# Substitutions in a minibinder against a Microbulbifer DUF6314 protein

The target was a DUF6314 domain-containing protein from Microbulbifer. Its site consisted of strands bearing aromatic and aliphatic side chains, along with arginines and neighbouring polar loops.

Target sequence: MVDQKKVIEALWSRLAKVTEFSFTASNSAGSATDWHGHGRGKVAVSRCGDLLLFEEEAQFTRSDGRTLPMRNRYRWGRLEDRVRLEHQRREDPVLLFELAPVTVHGLRQVTPHLCGADTYTADLLFHGSEIELIWAISGPRKAERLHYHYW

Starting binder sequence: MKKEYTLDSNESTDAELIAMGEEASKHDEAFKEEFEEIKEAAKKGNGLFFPPSQMFVLLGYVQIMEKAAAQ

The two are predicted to dock like this:
Amino acid sequence: MVDQKKVIEALWSRLAKVTEFSFTASNSAGSATDWHGHGRGKVAVSRCGDLLLFEEEAQFTRSDGRTLPMRNRYRWGRLEDRVRLEHQRREDPVLLFELAPVTVHGLRQVTPHLCGADTYTADLLFHGSEIELIWAISGPRKAERLHYHYW
Amino acid sequence: MKKEYTLDSNESTDAELIAMGEEASKHDEAFKEEFEEIKEAAKKGNGLFFPPSQMFVLLGYVQIMEKAAAQ
């Protein structure tokens, strides 16, 4: 049996210690845009109560080797039986996923987003000092993936 | 004089992302078709704010506008 409170406490402690990240972007179904590539950068984590603000800065390397600076701001929230991930923007924050424990080291979105024939999913694994977060859109004409590593 | 681009979701609004996609759509029909699907997804469940969809719009805009500027 998975002790949800214990898993969330462990994840939360690990999230608060993140300083760096990398990710890969891929699309196996083909796209009008070449967004295959990878990024690497730093995370500044700030705590405000039951929230952690992730300010991410990176360089994204496109498939042709050219780079683009990249900035994102995300907000993690701790709940009793799940964590929330929101996109922190100039406007109001937007909920991306709520993730609940499914194993002692893994969380999954509580409810997948469905849009037409496409399914939007998120999976999180954490072990040792590393957290993996996998975003996917899967459908008849889409196989888009972002695979994040935080540490 | 070249235009420099940044993938910056902190300062973007829905209206700004939509405007970028619409401008790029003037130059690329395949992009336009996929962008229309993303706009429909955003109306139903904030699809524009999911990292893959946002990456598509931002990178697509950069790629298409770079190509247009080179002509």
């Amino acid at each position: 049996m998975v002790d949800q409170k214990k898993v969330i406490e462990a994840l939360w402690s690990r999230l608060a210690k993140v300083t760096e990240f990398s990710f890969t972007a891929s699309n196996s179904a083909g796209s009008a845009t070449d967004w295959h590539g990878h990024g690497r950068g730093k995370v500044a984590v700030s705590r405000c109560g039951d929230l952690l603000l992730f300010e991410e800065e990176a360089q994204f390397t496109r498939s042709d080797g050219r780079t683009l600076p990249m900035r994102n701001r995300y907000r993690w929230g701790r709940l009793e039986d799940r964590v929330r991930l929101e996109h922190q923007r100039r406007e109001d924050p937007v909920l991306l996923f709520e993730l609940a424990p499914v194993t002692v080291h893994g969380l999954r979105q509580v409810t997948p987003h469905l849009c037409g024939a496409d399914t939007y999913t998120a999976d999180l694994l954490f072990h040792g000092s590393e957290i993996e977060l996998i975003w996917a859109i899967s459908g008849p004409r889409k196989a888009e993936r972002l695979h994040y590593h935080y540490w | 004089m070249k235009k420099e681009y940044t993938l910056d979701s902190n300062e973007s609004t829905d209206a700004e992302l939509i405007a970028m996609g619409e401008e790029a759509s003037k130059h690329d029909e395949a992009f336009k078709e996929e962008f229309e699907e993303i706009k429909e997804a955003a109306k139903k469940g904030n699809g524009l704010f999911f990292p893959p969809s946002q990456m598509f719009v931002l990178l697509g805009y950069v790629q298409i506008m770079e190509k247009a500027a080179a002509q």

The 71-residue binder met the site mainly through an N-terminal loop and its third helix. All structures and outcomes were computed, and none was checked by experiment. Each variant was built on the best design so far, called the parent sequence, and compared with it.

## The helices and the N-terminal loop

The first substitution, p.Ile38Leu, changed a helix 2 residue that only grazed target Lys142. With it, the binder was predicted to hold the target about as firmly, and the parent sequence stayed. Leu38 made no lasting contact, suggesting that this position contributed little directly.

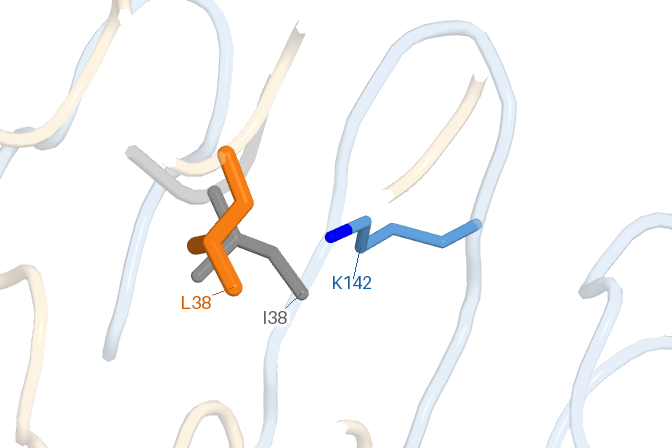
Close-up of p.Ile38Leu, with the old side chain in gray, the new one in orange and target Lys142 in blue. Throughout, dashed lines are the polar contacts of just the one model drawn; a bond that most other predictions lack is treated as absent in the text.

In p.Asn10Ser/p.Pro52Phe, the original loop asparagine had contacted target Asn72 and Arg73, and the helix 3 proline had rested on target Trp135, Ile137 and Leu146. This variant was a stronger predicted binder and became the parent sequence. Ser10 added hydrogen bonds to target His87 and the backbones of Gln88 and Arg90, while Phe52 reached further, to target residues including Trp35, Tyr120 and Arg145. Better loop anchoring, fuller hydrophobic packing or both could have explained the gain.

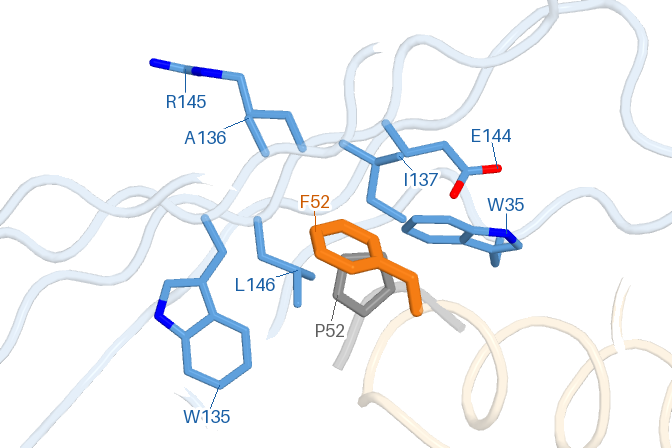
The p.Pro52Phe substitution among target Trp35, Trp135, Ile137 and Leu146.

Next, p.Pro51Phe replaced the adjacent proline, which lay against target Leu96 and Trp135. Predicted affinity went up, and the substitution was carried forward. Phe51 kept those partners and added target Tyr74 and His87, while binder Leu48 settled against target Phe97, Tyr120 and Trp135. The larger ring probably filled aromatic-lined space that proline could not reach.

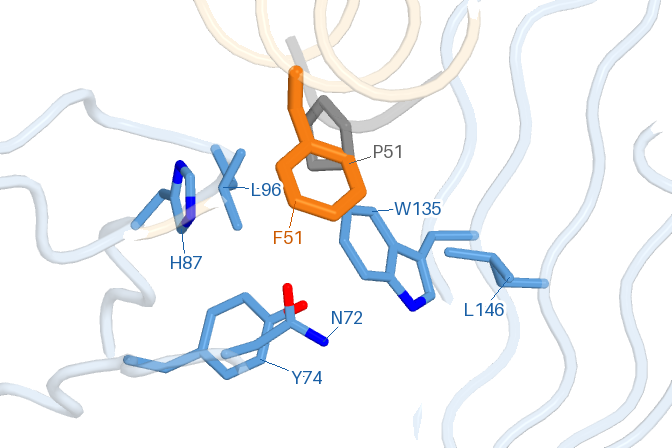
The p.Pro51Phe substitution with target Tyr74, His87, Leu96 and Trp135.

## Polar contacts and the target's loops

Binder Gln63, changed by p.Gln63His, had leaned on target Asp34 and hydrogen-bonded to its backbone. The modelled binder held the target less firmly, and the change was dropped. His63 lost that bond and merely brushed target Arg62. A rigid ring presumably could not place a donor where the flexible glutamine had.

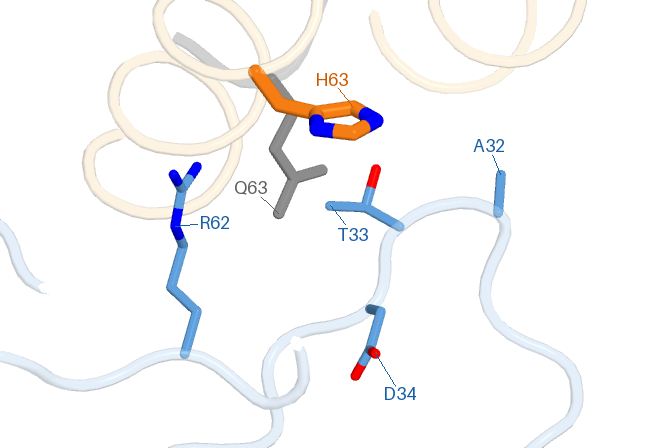
View of p.Gln63His near target Thr33, Asp34 and Arg62.

The substitution p.Ser10Thr added a methyl group to a serine that hydrogen-bonded to target His87 and the backbones of Arg73, Gln88 and Arg90. Set against the parent sequence, this variant was a weaker predicted binder and was not kept. Thr10 lay against target Arg71, Asn72 and Arg73 and retained the backbone bond to Arg90, but the serine's side-chain bonds were gone. Branching likely kept the hydroxyl from fitting this polar niche.

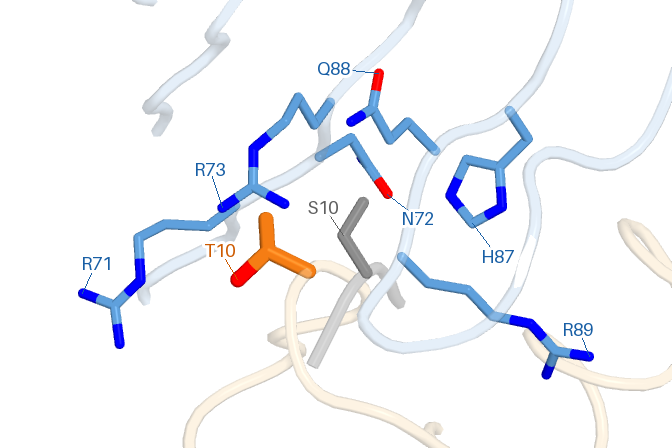
View of p.Ser10Thr with target Asn72, Arg73, His87 and Gln88.

The pair p.Asp14Asn/p.Gly47Ile altered an aspartate that formed a salt bridge with target Arg89, close to Glu91, and a glycine that skimmed target Val94, Leu95 and Leu96. Computed affinity went down, and neither was retained. Asn14 reduced the salt bridge to a hydrogen bond, Ile47 found no stable partner, and binder Leu48 lost target Phe97 and Trp135. Either the missing charge or new bulk at the start of helix 3 might have been responsible.

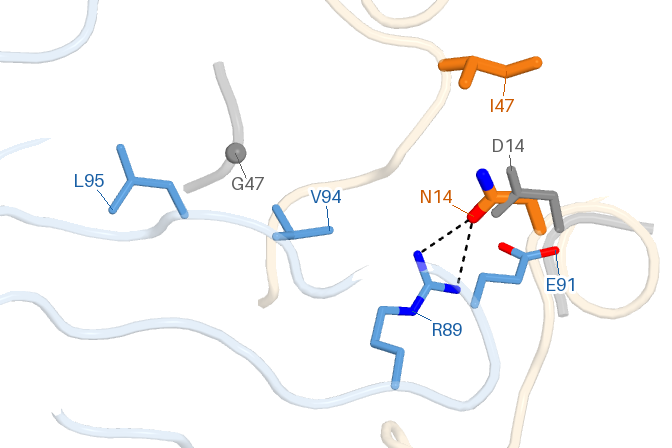
The p.Asp14Asn/p.Gly47Ile pair with target Arg89, Glu91, Val94 and Leu95.

With p.Phe31Tyr, at a helix 2 residue in light contact with target Ala32 and Thr33, the binder was predicted to hold the target less firmly. The parent sequence stood. Tyr31 touched the same residues just as lightly, and binder Phe56 lost a backbone hydrogen bond to target Thr33, but the contacts gave no clear explanation.

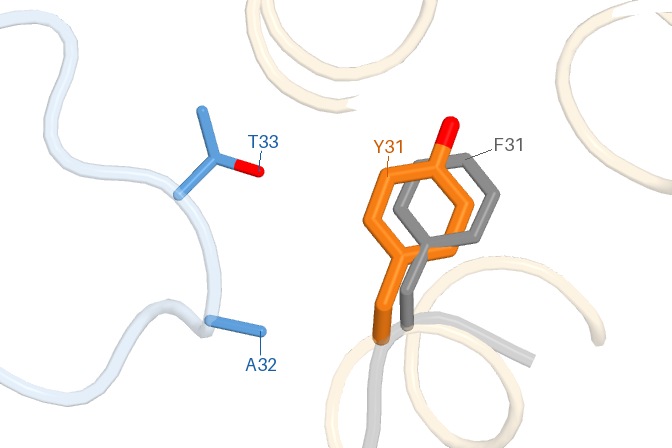
Close-up of p.Phe31Tyr beside target Ala32 and Thr33.

In p.Thr13Asp/p.Gln63Asn, the threonine had rested on target Arg90 and the glutamine had bonded to the backbone of target Asp34. The variant was a far weaker predicted binder and was discarded. Asp13 formed a salt bridge with target Arg90 but lay against the like-charged Glu91, while the shorter Asn63 bonded to target Arg62 instead of Asp34. Losing Asp34 again was a plausible cause, although the two substitutions were not separated.

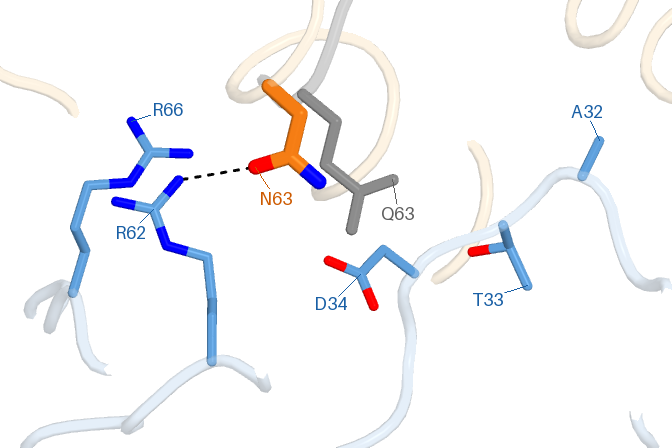
Close-up of p.Gln63Asn with target Asp34, Arg62 and Arg66.

## The strand edge and its surroundings

The variant p.Ser9Phe/p.Leu59Phe replaced a serine hydrogen-bonded to target Arg71, Asn72 and His87, and a leucine seated on target Thr33, Trp35 and Phe60. Predicted affinity rose, and both substitutions entered the parent sequence. Phe9 lay across target Met70 and Asn72 and preserved the backbone pairing with Arg71, while Phe59 met target Trp35 and Phe60. Either ring might have helped by burying more nonpolar surface.

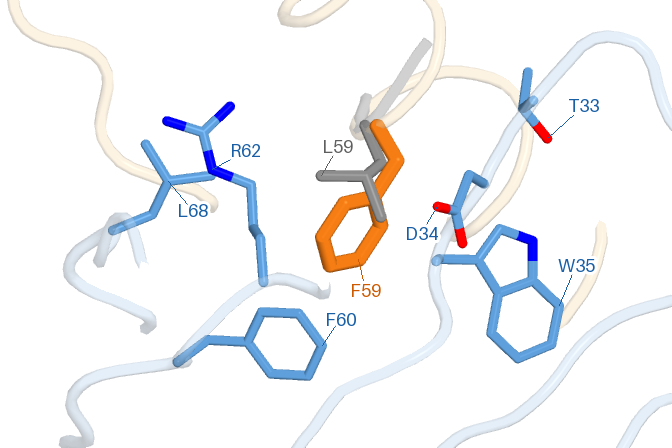
The p.Leu59Phe substitution among target Thr33, Trp35, Phe60 and Leu68.

Before p.Leu7Ser/p.Lys44Glu, the leucine had covered target Leu68 and Met70 and paired its backbone with Pro69 and Arg71, whereas the lysine scarcely reached target Cys115. The modelled binder held the target less firmly, so the pair was dropped. Ser7 touched target Pro69 but lost the backbone bond to it and the packing against Leu68 and Met70, and Glu44 remained peripheral. Removal of the loop's hydrophobic anchor seemed the likelier cause.

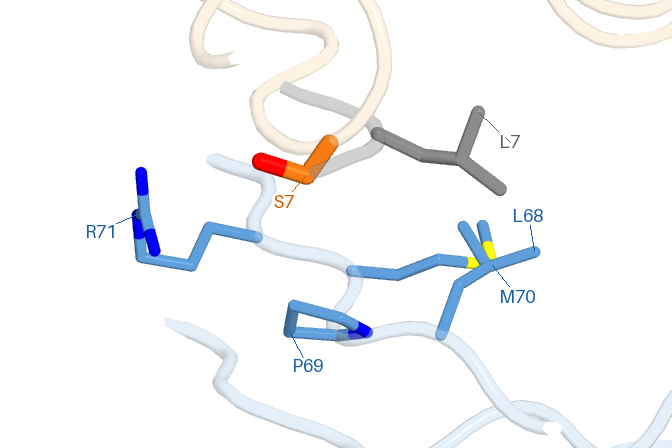
View of p.Leu7Ser along target Leu68, Pro69, Met70 and Arg71.

## Helix 3 and the rim of the site

The substitution p.Ala30Gly removed a methyl group from a residue that grazed target Ala32. The variant was a roughly equivalent predicted binder, leaving the parent sequence unchanged. Gly30 made the same faint contact, so the methyl apparently added little.

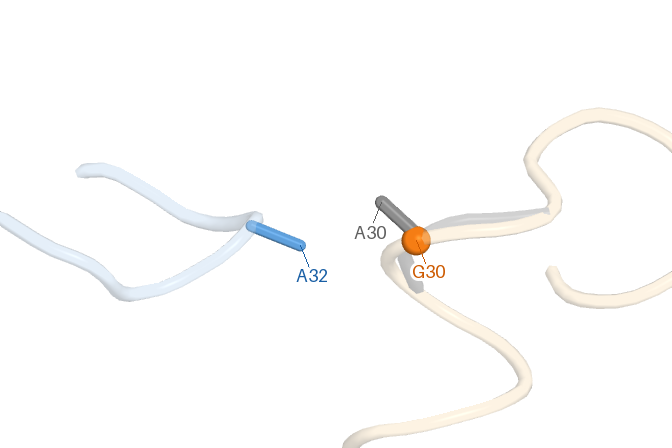
Close-up of p.Ala30Gly beside target Ala32.

In p.Glu11Asn/p.Gln54Glu, the original glutamate had formed a salt bridge with target Arg73, and the glutamine a hydrogen bond with target His87. Computed affinity held about steady, and the pair was not adopted. Asn11 gave up its salt bridge, while Glu54 kept His87 and gained a bridge to target Arg89. Binder Ser10 also lost side-chain hydrogen bonds. Gains and losses may have cancelled.

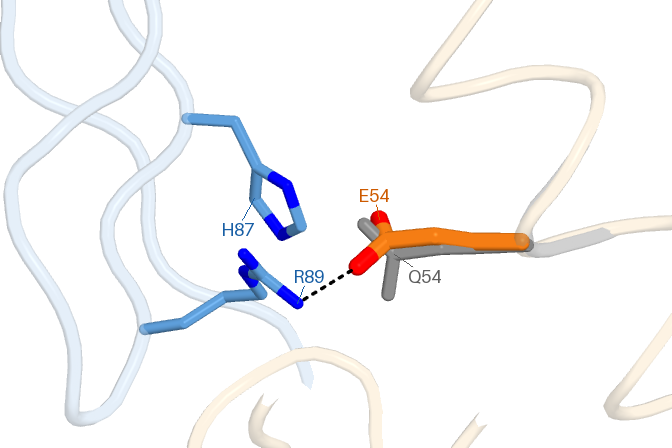
The p.Gln54Glu substitution with target His87 and Arg89.

With p.Asn46Thr, at a loop residue resting on target Tyr120, the binder was expected to hold the target about as firmly, and asparagine was retained. Thr46 only brushed Tyr120, while binder Phe50 gained contact with target Arg89. The original contact was probably minor or compensated for.

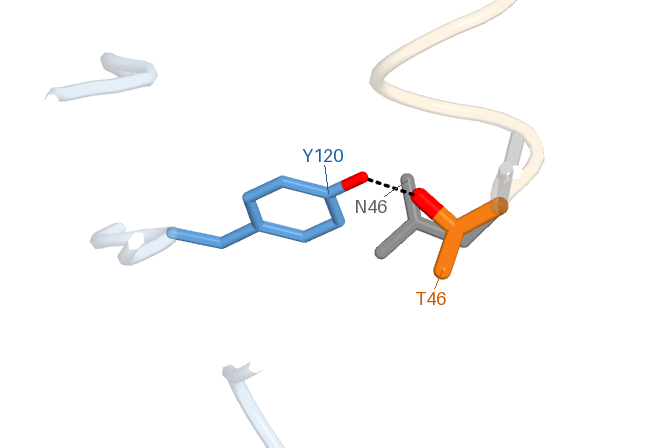
View of p.Asn46Thr next to target Tyr120.

The substitution p.Phe59Trp enlarged the ring that sat on target Trp35 and Phe60. This variant was a weaker predicted binder than the parent sequence and was set aside. Trp59 additionally reached target Arg62 and Leu68, but binder Val62 lost target Leu68 and binder Phe31 lost target Thr33. The indole seemed to gain its contacts by crowding out others.

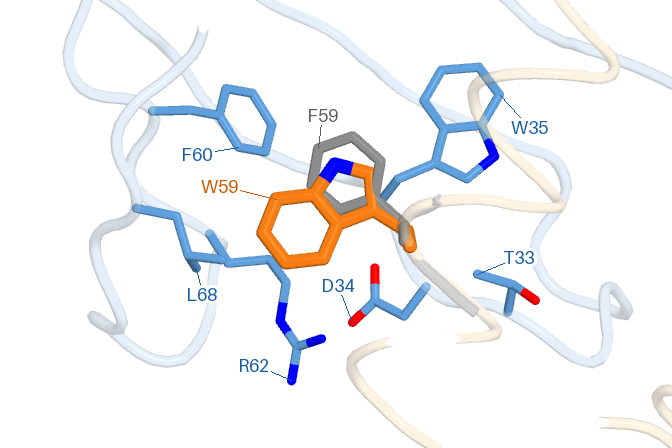
Close-up of p.Phe59Trp with target Trp35, Phe60, Arg62 and Leu68.

Under p.Thr13Ser, which trimmed a residue now lying against target Glu91, predicted affinity held about steady. Threonine stayed. Ser13 made only glancing contact with target Arg89, Arg90 and Glu91, suggesting that close packing here was dispensable.

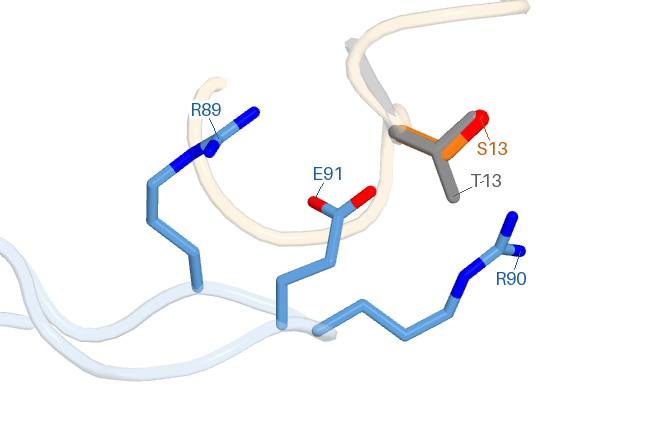
The p.Thr13Ser substitution near target Arg89, Arg90 and Glu91.

## Side chains over the target's strands

The substitution p.Phe9Gln removed the ring covering target Met70 and Asn72. The modelled binder held the target about as firmly, and phenylalanine was kept. Gln9 lost Met70 but hydrogen-bonded to Asn72 and maintained its backbone bonds to target Arg71 and His87. Polar contact could apparently replace ring packing here. This hinted that binder Phe59 had mattered in the earlier paired gain, without establishing it.

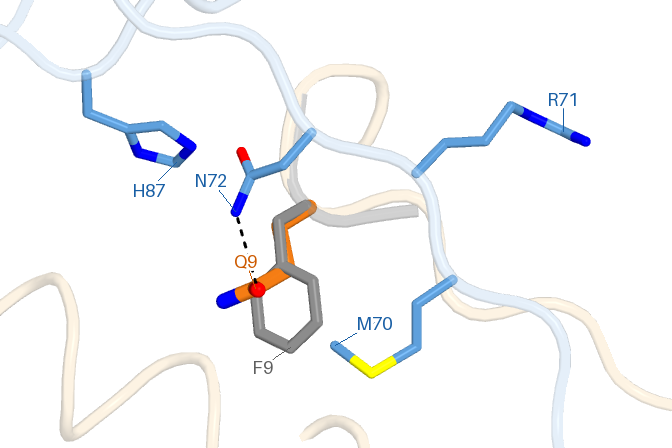
View of p.Phe9Gln with target Met70, Arg71, Asn72 and His87.

In p.Leu48Trp, the leucine had nestled against target Phe97, Tyr120 and Trp135. The variant was a roughly equivalent predicted binder and was not carried forward. Trp48 added target Thr121 and Ala122, while binder Asp14 lost its backbone bond to target Glu91. Leucine may already have supplied most of the useful burial.

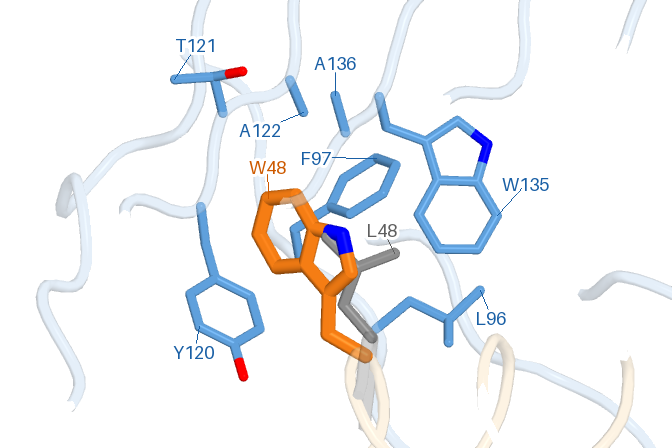
Close-up of p.Leu48Trp among target Phe97, Tyr120, Thr121, Ala122 and Trp135.

## The whole interface

The best design carried p.Ser9Phe/p.Asn10Ser/p.Pro51Phe/p.Pro52Phe/p.Leu59Phe. It was predicted to bind far better than the starting design, and its interface was modelled with confidence.

Final binder sequence: MKKEYTLDFSESTDAELIAMGEEASKHDEAFKEEFEEIKEAAKKGNGLFFFFSQMFVLFGYVQIMEKAAAQ

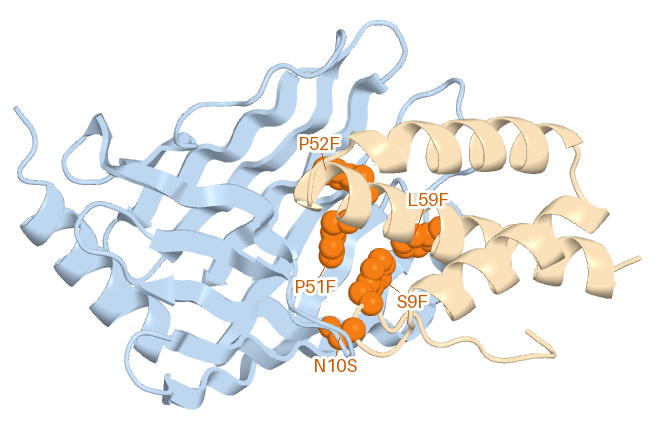
The final complex, with the target in pale blue, the binder in pale orange and side chains that differ from the start as orange spheres.

The predictions favored a hydrophobic face on binder helix 3, with Phe51, Phe52 and Phe59 over the target surface around Trp135, Trp35 and Phe60. Of these, only Phe51 was shown to give a gain on its own. Binder position 48 accepted either leucine or tryptophan.

In the binder's loop, they favored backbone pairing with target Pro69 and Arg71, a hydrophobic Leu7 and a small, unbranched Ser10, with either phenylalanine or glutamine at position 9. Around the rim, the preferred designs kept binder Gln63 on the backbone of target Asp34, and acidic side chains such as binder Asp14 facing the target's arginines.

The predictions argued against tryptophan at binder position 59, threonine at 10, tyrosine at 31 and histidine at 63. Paired substitutions gave less certain warnings against binder Ser7, Asp13, Asn14, Glu44, Ile47 and Asn63. Overall, they favored added bulk where it filled hydrophobic space without displacing the packing and hydrogen bonds that anchored the binder.